The binder covers a largely nonpolar surface on a putative zinc ribbon domain-containing protein from unclassified Bacteroidota. Helices and their connecting loop present leucine, methionine and phenylalanine side chains bordered by charged residues, while loops near the N terminus offer backbone groups for hydrogen bonding.

Target sequence: MEKQICQSCGITLTEENKGLNADKSQNEEYCHYCFNYGEFTEPKMTLDLQIKKLSEMAISNFNLSEDEALTMAKKTLPKLKRWQH

The binder is a nanobody (VHH) with this starting sequence: QVQLVETGGGLVQTGGSLRLSCKASGRTSSIFYVGWFRQAPGKERDFVAKINWDLGSTTYADSVKGRFTISRDNASNMVYLLMNNLKPEDTAVYYCAALSLLGGGSKGPNDFAYWGQGTQVTVSS

The predicted pose of the binder on its target:
Amino acid sequence: MEKQICQSCGITLTEENKGLNADKSQNEEYCHYCFNYGEFTEPKMTLDLQIKKLSEMAISNFNLSEDEALTMAKKTLPKLKRWQH
Amino acid sequence: QVQLVETGGGLVQTGGSLRLSCKASGRTSSIFYVGWFRQAPGKERDFVAKINWDLGSTTYADSVKGRFTISRDNASNMVYLLMNNLKPEDTAVYYCAALSLLGGGSKGPNDFAYWGQGTQVTVSS
Repeated sequence: MEKQICQSCGITLTEENKGLNADKSQNEEYCHYCFNYGEFTEPKMTLDLQIKKLSEMAISNFNLSEDEALTMAKKTLPKLKRWQH
Repeated sequence: QVQLVETGGGLVQTGGSLRLSCKASGRTSSIFYVGWFRQAPGKERDFVAKINWDLGSTTYADSVKGRFTISRDNASNMVYLLMNNLKPEDTAVYYCAALSLLGGGSKGPNDFAYWGQGTQVTVSS
């Protein structure tokens, strides 16, 4: 089976990390770090802030330049459902 | 997910050469960068080299420029580190790592680096 991706932060969804809907069933689009009991855990998170967080990880942990990190994050995160309106 | 397997480590004399290989498998279309890092006993893990997966552009740590070459073969999902003119200070465990988004797998938010198990390189005097 093709694995699904959290439509907020981009991690691979597993049976263990899926978020929960309001009725406590498993959500098939968002992970539990981003979504719990029918709500986003950080409802004020913005695409710009998520881009910044991903960029900082890439610079710190993978030796990307700032330009490389921003280019990568801006190419990938806006494709996720949460950020597409 | 992306999985990485390193091969090619071993014992080599000063001045010698080794080529490390890294086979990427899984959702390789999600890879943005592949890099080599190394860790000597009692030291922090150091950057060695990276390559942009799609564009092929490379970056090297100053300590290895002119001696090491990173390259890729995207048809076989292989990344190589050719190490020439090896010195005892190059002795370390070498790790292949991928920065992979959107289906590469993760242990939590903002945890998108995937690491191989490492391969030992020992350069004798």

All structures and outcomes described here are computed predictions, and none comes from an experiment. Residues are numbered sequentially along each chain, without an antibody numbering scheme. Each mutant is compared with the parent sequence, meaning the best design up to that point.

## Mutant 1: L102F

L102F, in CDR3, is expected to reduce affinity. The leucine rests against target I5, T76 and L80, linking the N-terminal region to the far end of the helical surface. Phenylalanine keeps target I5 but trades the other two for G10, and the binder shifts, separating its L101 from target L54. The rigid ring probably fits this site less well than leucine.

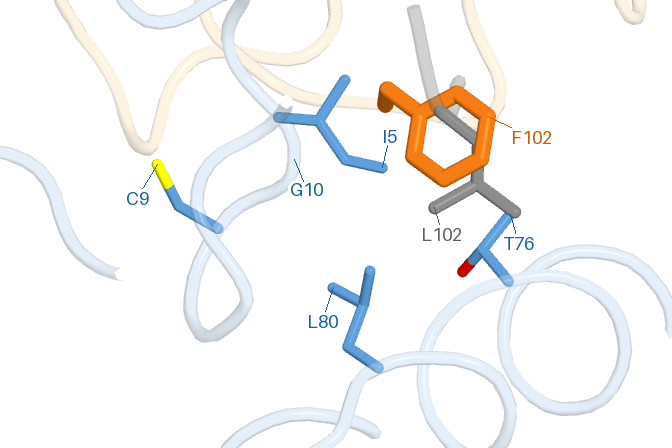
L102F near target I5, G10, T76 and L80, with the old side chain in gray, the new one in orange and target residues in blue. In every panel, a dashed line is a polar contact in that particular model; a bond that most other predictions lack is treated as absent in the text.

## Mutant 2: L101N

Predicted affinity is lower with L101N in CDR3. Leucine contacts target L54, M72 and T76, whereas asparagine retains only T76, adding a backbone hydrogen bond to it. That bond apparently does not make up for the lost hydrophobic packing.

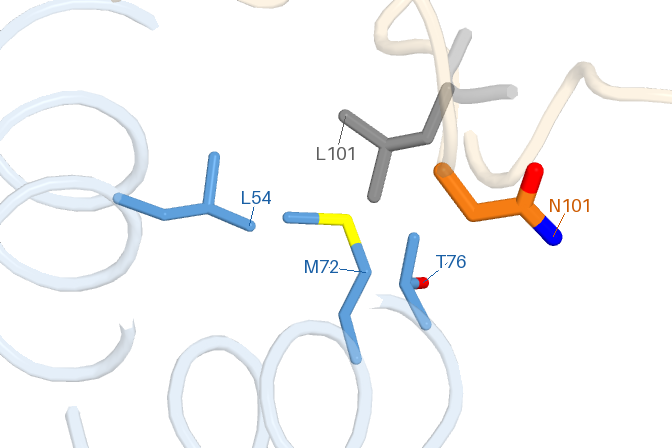
L101N with target L54, M72 and T76.

## Mutant 3: Y33N

Y33N, in the binder's CDR1, gives a far poorer predicted binder. The tyrosine lies against target F62, L64 and E68, and with asparagine the model finds no reliable binding arrangement. A small polar amide presumably cannot cover this mostly hydrophobic patch.

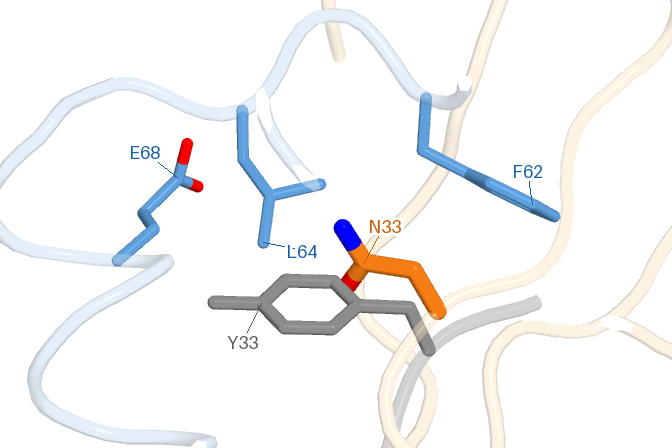
Binder substitution Y33N with target F62, L64 and E68.

## Mutant 4: Y33K

Y33K, at the same binder position, is computed to be strongly unfavorable. Lysine could in principle pair with target E68, but again the binder cannot be placed with confidence. Together, the two substitutions suggest that the ring's packing against target F62 and L64 matters more than polarity or complementary charge.

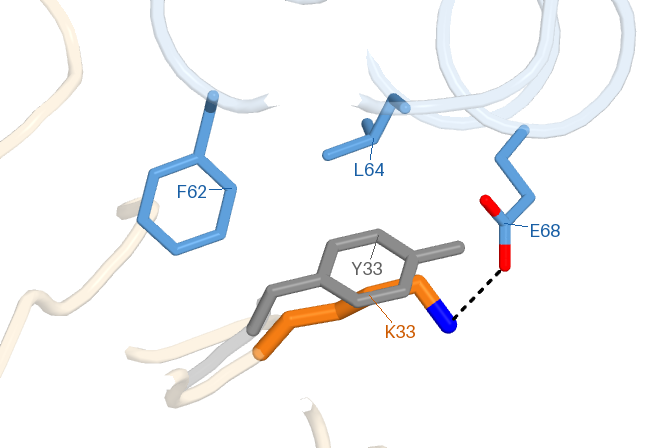
Binder substitution Y33K with target F62, L64 and E68.

## Mutant 5: P109H

With P109H in CDR3, the nanobody is less likely to bind, by the model. Proline touches target Y33, and histidine also reaches target C9 and I11. Elsewhere, however, binder F112 loses target I11 and binder A113 loses target F62. Proline's constrained backbone may help position this stretch of the loop.

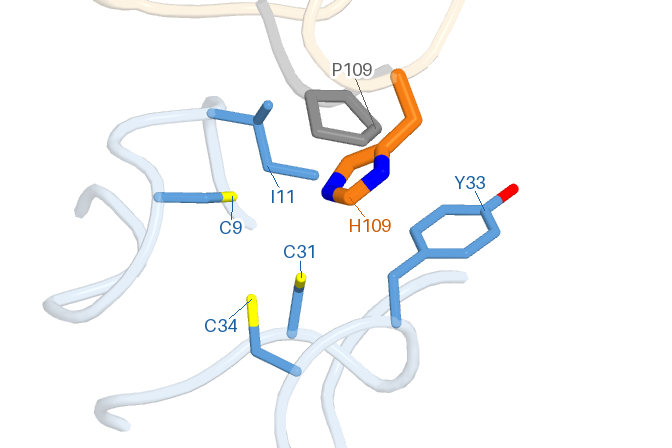
P109H with target C9, I11 and Y33.

## Mutant 6: F32D

F32D, in CDR1, is expected to enhance affinity. Both side chains contact target M72, so the differences arise elsewhere: binder Y33, L101 and S106 gain contacts with target M72, A73 and T12, respectively, while binder A113 leaves target F62. The smaller residue may let its neighbors settle closer. Its charge may also suit nearby target K75, although no salt bridge is modelled. F32D is carried forward into the parent sequence.

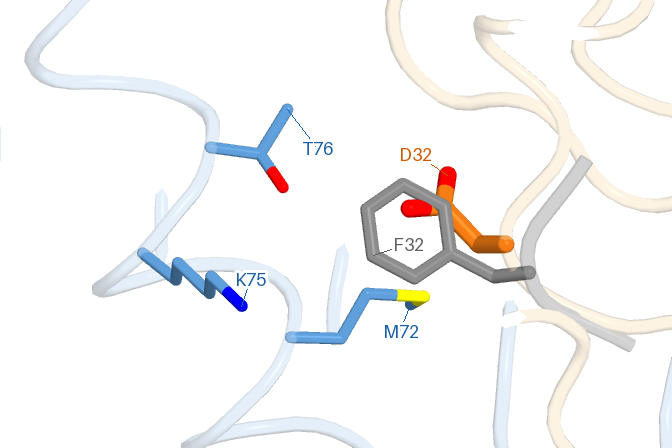
F32D with target M72, K75 and T76.

## Mutant 7: L102Y

L102Y leaves predicted affinity about the same. Tyrosine preserves the leucine's contacts with target I5, T76 and L80, and binder G104 gains a backbone hydrogen bond to target T12. An aromatic ring can therefore fit here, so ring shape alone does not explain the L102F result. The parent sequence keeps leucine.

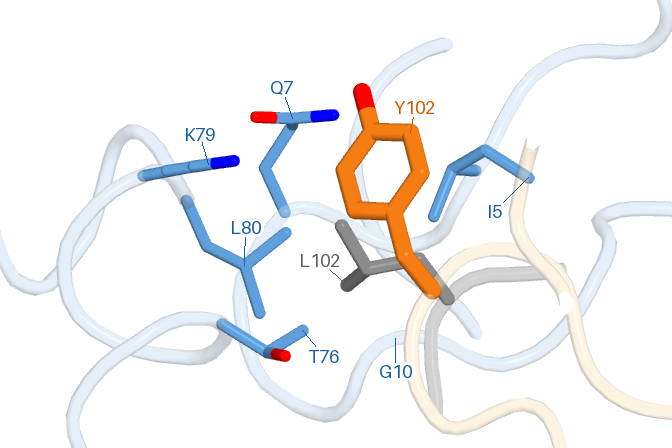
L102Y with target I5, T76, K79 and L80.

## Mutant 8: F112K

F112K, in CDR3, yields a better predicted binder. In the parent sequence, phenylalanine sits against target C9, L54 and M57. Lysine maintains the latter two contacts and forms a hydrogen bond to the backbone of target C9, which binder P109 now touches as well. Lysine seems to suit this boundary between helix and loop, with its hydrocarbon stem along the nonpolar residues and its amine meeting the backbone. F112K joins F32D in the parent sequence.

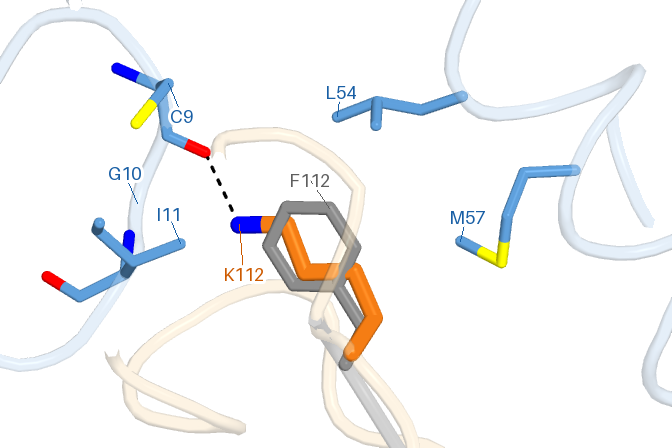
F112K with target C9, L54 and M57.

## Mutant 9: L101Y

L101Y is computed to be unfavorable. Leucine fits among target L54, M72, A73 and T76. Tyrosine exchanges target T76 for A58 and hydrogen bonds to the backbone of target A69, while binder L99 loses target M72. The longer side chain may disturb neighboring packing. Taken with L101N, this points to a site that prefers a medium-sized nonpolar residue.

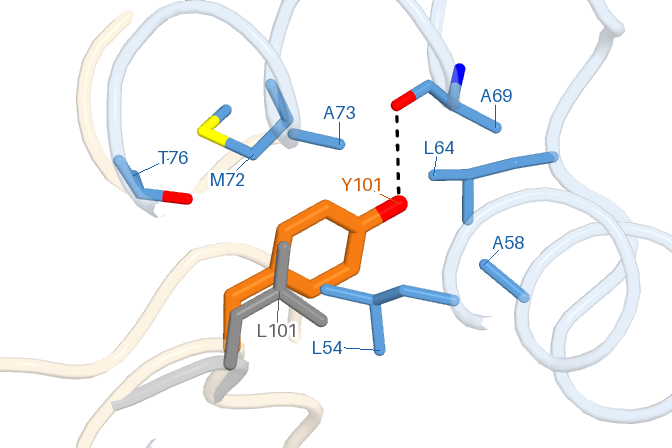
L101Y with target L54, A58, A69, M72, A73 and T76.

## Mutant 10: K107Y

K107Y, in CDR3, is computed to be neutral and is not retained. Either residue makes a backbone hydrogen bond to target Y33, which probably explains why the side chain matters little. Nearby, binder L102 gains target K79, and a contact with target T12 passes from binder S106 to G104, with no net predicted benefit.

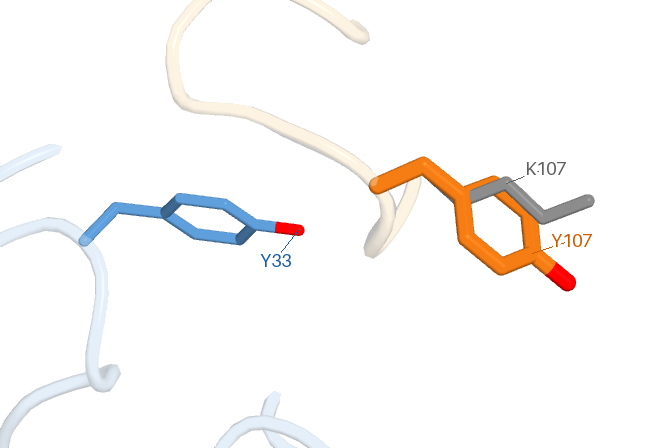
K107Y with target Y33.

## Mutant 11: S106G

Predicted affinity is essentially unchanged by S106G in CDR3. Serine contacts target T12 and makes a backbone hydrogen bond to target N17, whereas glycine only grazes target Y33. A main-chain hydrogen bond between binder G105 and target T12 also disappears. These interactions appear to contribute little, and the parent sequence stays as it is.

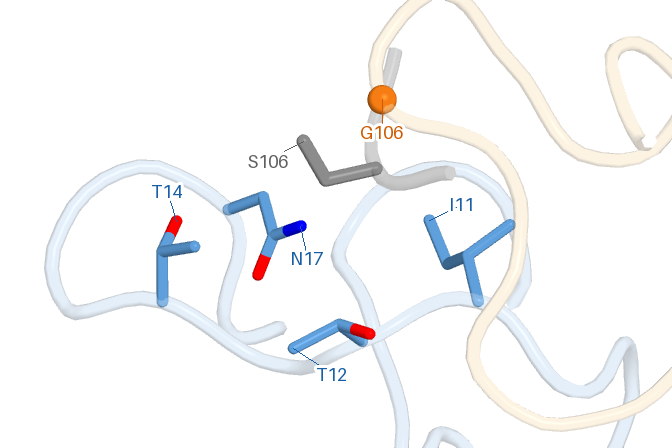
S106G with target T12 and N17.

## Mutant 12: Y114E

Predicted affinity is higher with Y114E, at the end of CDR3. Tyrosine makes only marginal contact with target T12, and glutamate has no consistent partner on the target. Binder G105 and S106 also lose their interactions with target T12, and S106 its bond to target N17. The contacts do not explain the improvement. Y114E is carried forward with F32D and F112K.

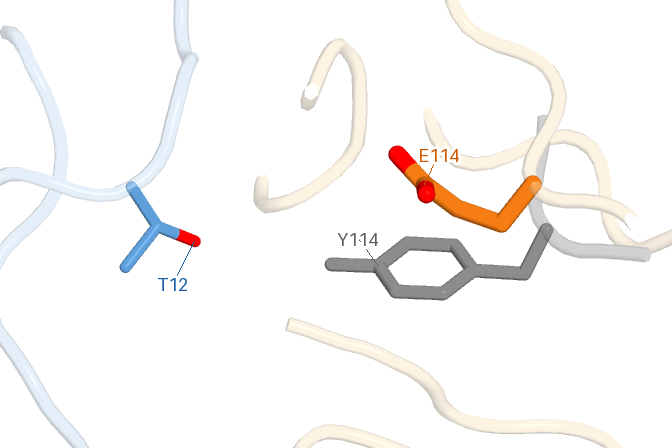
Y114E with target T12.

## Mutant 13: N110E

N110E, in CDR3, is expected to have little effect on affinity. Asparagine lightly brushes target K53, L54 and M57, while glutamate forms a salt bridge with K53. The cost of drawing two charged groups away from water may offset their attraction. The substitution is not kept.

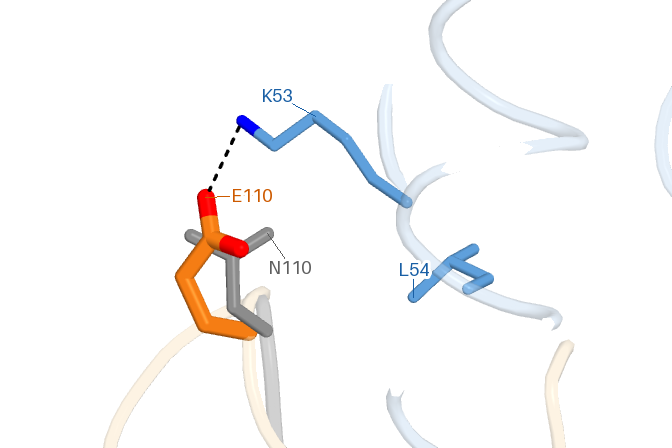
N110E with target K53 and L54.

## Mutant 14: Y33W

With Y33W in CDR1, the nanobody is about as likely to bind as the parent sequence, by the model. Tryptophan retains the tyrosine's contacts with target F62 and L64, and touches target E68 in place of M72. Binder K50 also gains packing against target N63. The contrast with asparagine and lysine supports a need for a large aromatic side chain here. Tyrosine remains in the parent sequence.

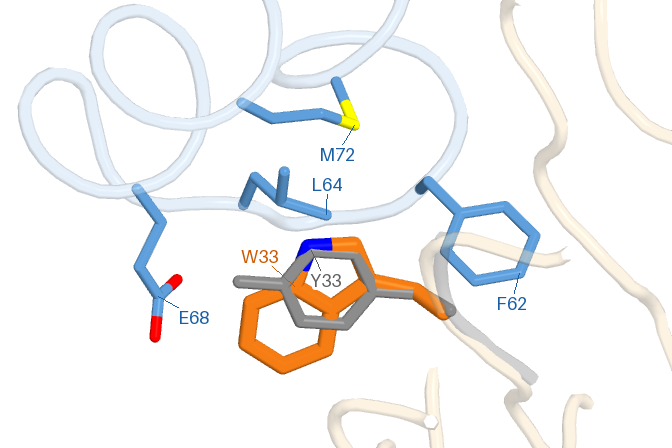
Binder substitution Y33W with target F62, L64, E68 and M72.

## Mutant 15: S29N

S29N, in CDR1, gives a comparable predicted binder and is not adopted. Serine hydrogen bonds to target E2, and asparagine makes no lasting contact with the target. This bond at the rim of the interface seems dispensable, perhaps because water readily replaces it.

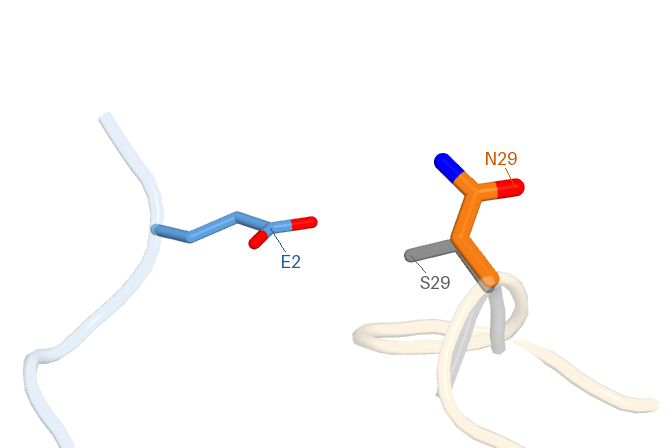
S29N with target E2.

## Mutant 16: G103L

G103L, in CDR3, is expected to reduce affinity sharply. The glycine backbone hydrogen bonds to the backbone of target G10 and to target T12. Leucine loses both bonds and makes only glancing contact with target I5, G10 and T12. Binder R27 also loses its salt bridge with target E2 and its hydrogen bond to the backbone of target K3. The added bulk probably prevents a close approach to the target's N-terminal loops.

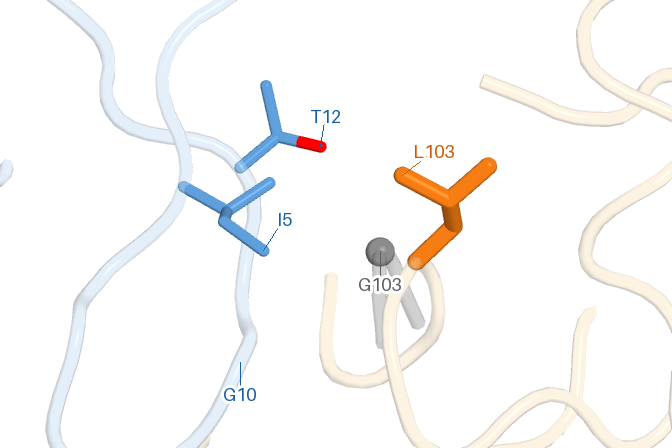
G103L with target I5, G10 and T12.

## Final design and target preferences

The best design is F32D+F112K+Y114E. It is a far better predicted binder than the starting nanobody, and its interface is modelled with confidence.

Final sequence: QVQLVETGGGLVQTGGSLRLSCKASGRTSSIDYVGWFRQAPGKERDFVAKINWDLGSTTYADSVKGRFTISRDNASNMVYLLMNNLKPEDTAVYYCAALSLLGGGSKGPNDKAEWGQGTQVTVSS

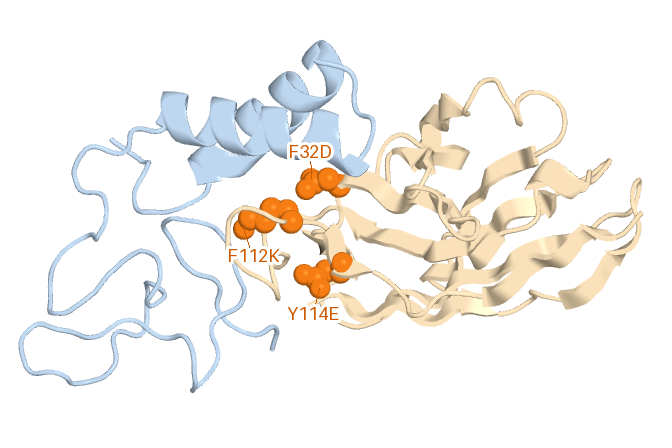
The final complex, with the target in pale blue, the binder in pale orange and the side chains of F32D+F112K+Y114E as orange spheres.

The predictions favor a binder that covers the target's helical surface with well-fitted hydrophobic side chains. Binder position 33 calls for a large aromatic residue, tyrosine or tryptophan, against target F62 and L64. Leucine is the best residue tried at binder position 101, between target L54, M72 and T76, while position 102 accepts leucine or tyrosine. Binder F37, A97 and L99 also surround target F62, and binder K50 pairs with target E68, although no mutant tests these positions.

Along the target's N-terminal loops, the predictions favor close backbone contact, with glycine at binder position 103, proline at 109, and a lysine at 112 that combines packing with a hydrogen bond. Acidic residues are preferred over the original aromatics at binder positions 32 and 114, for less certain reasons, and the substitutions tried at 29, 106, 107 and 110 make little difference. By the model, the main things to avoid in the binder are a polar, nonaromatic residue at 33 and bulk at 103, followed by asparagine or tyrosine at 101, phenylalanine at 102 and histidine at 109.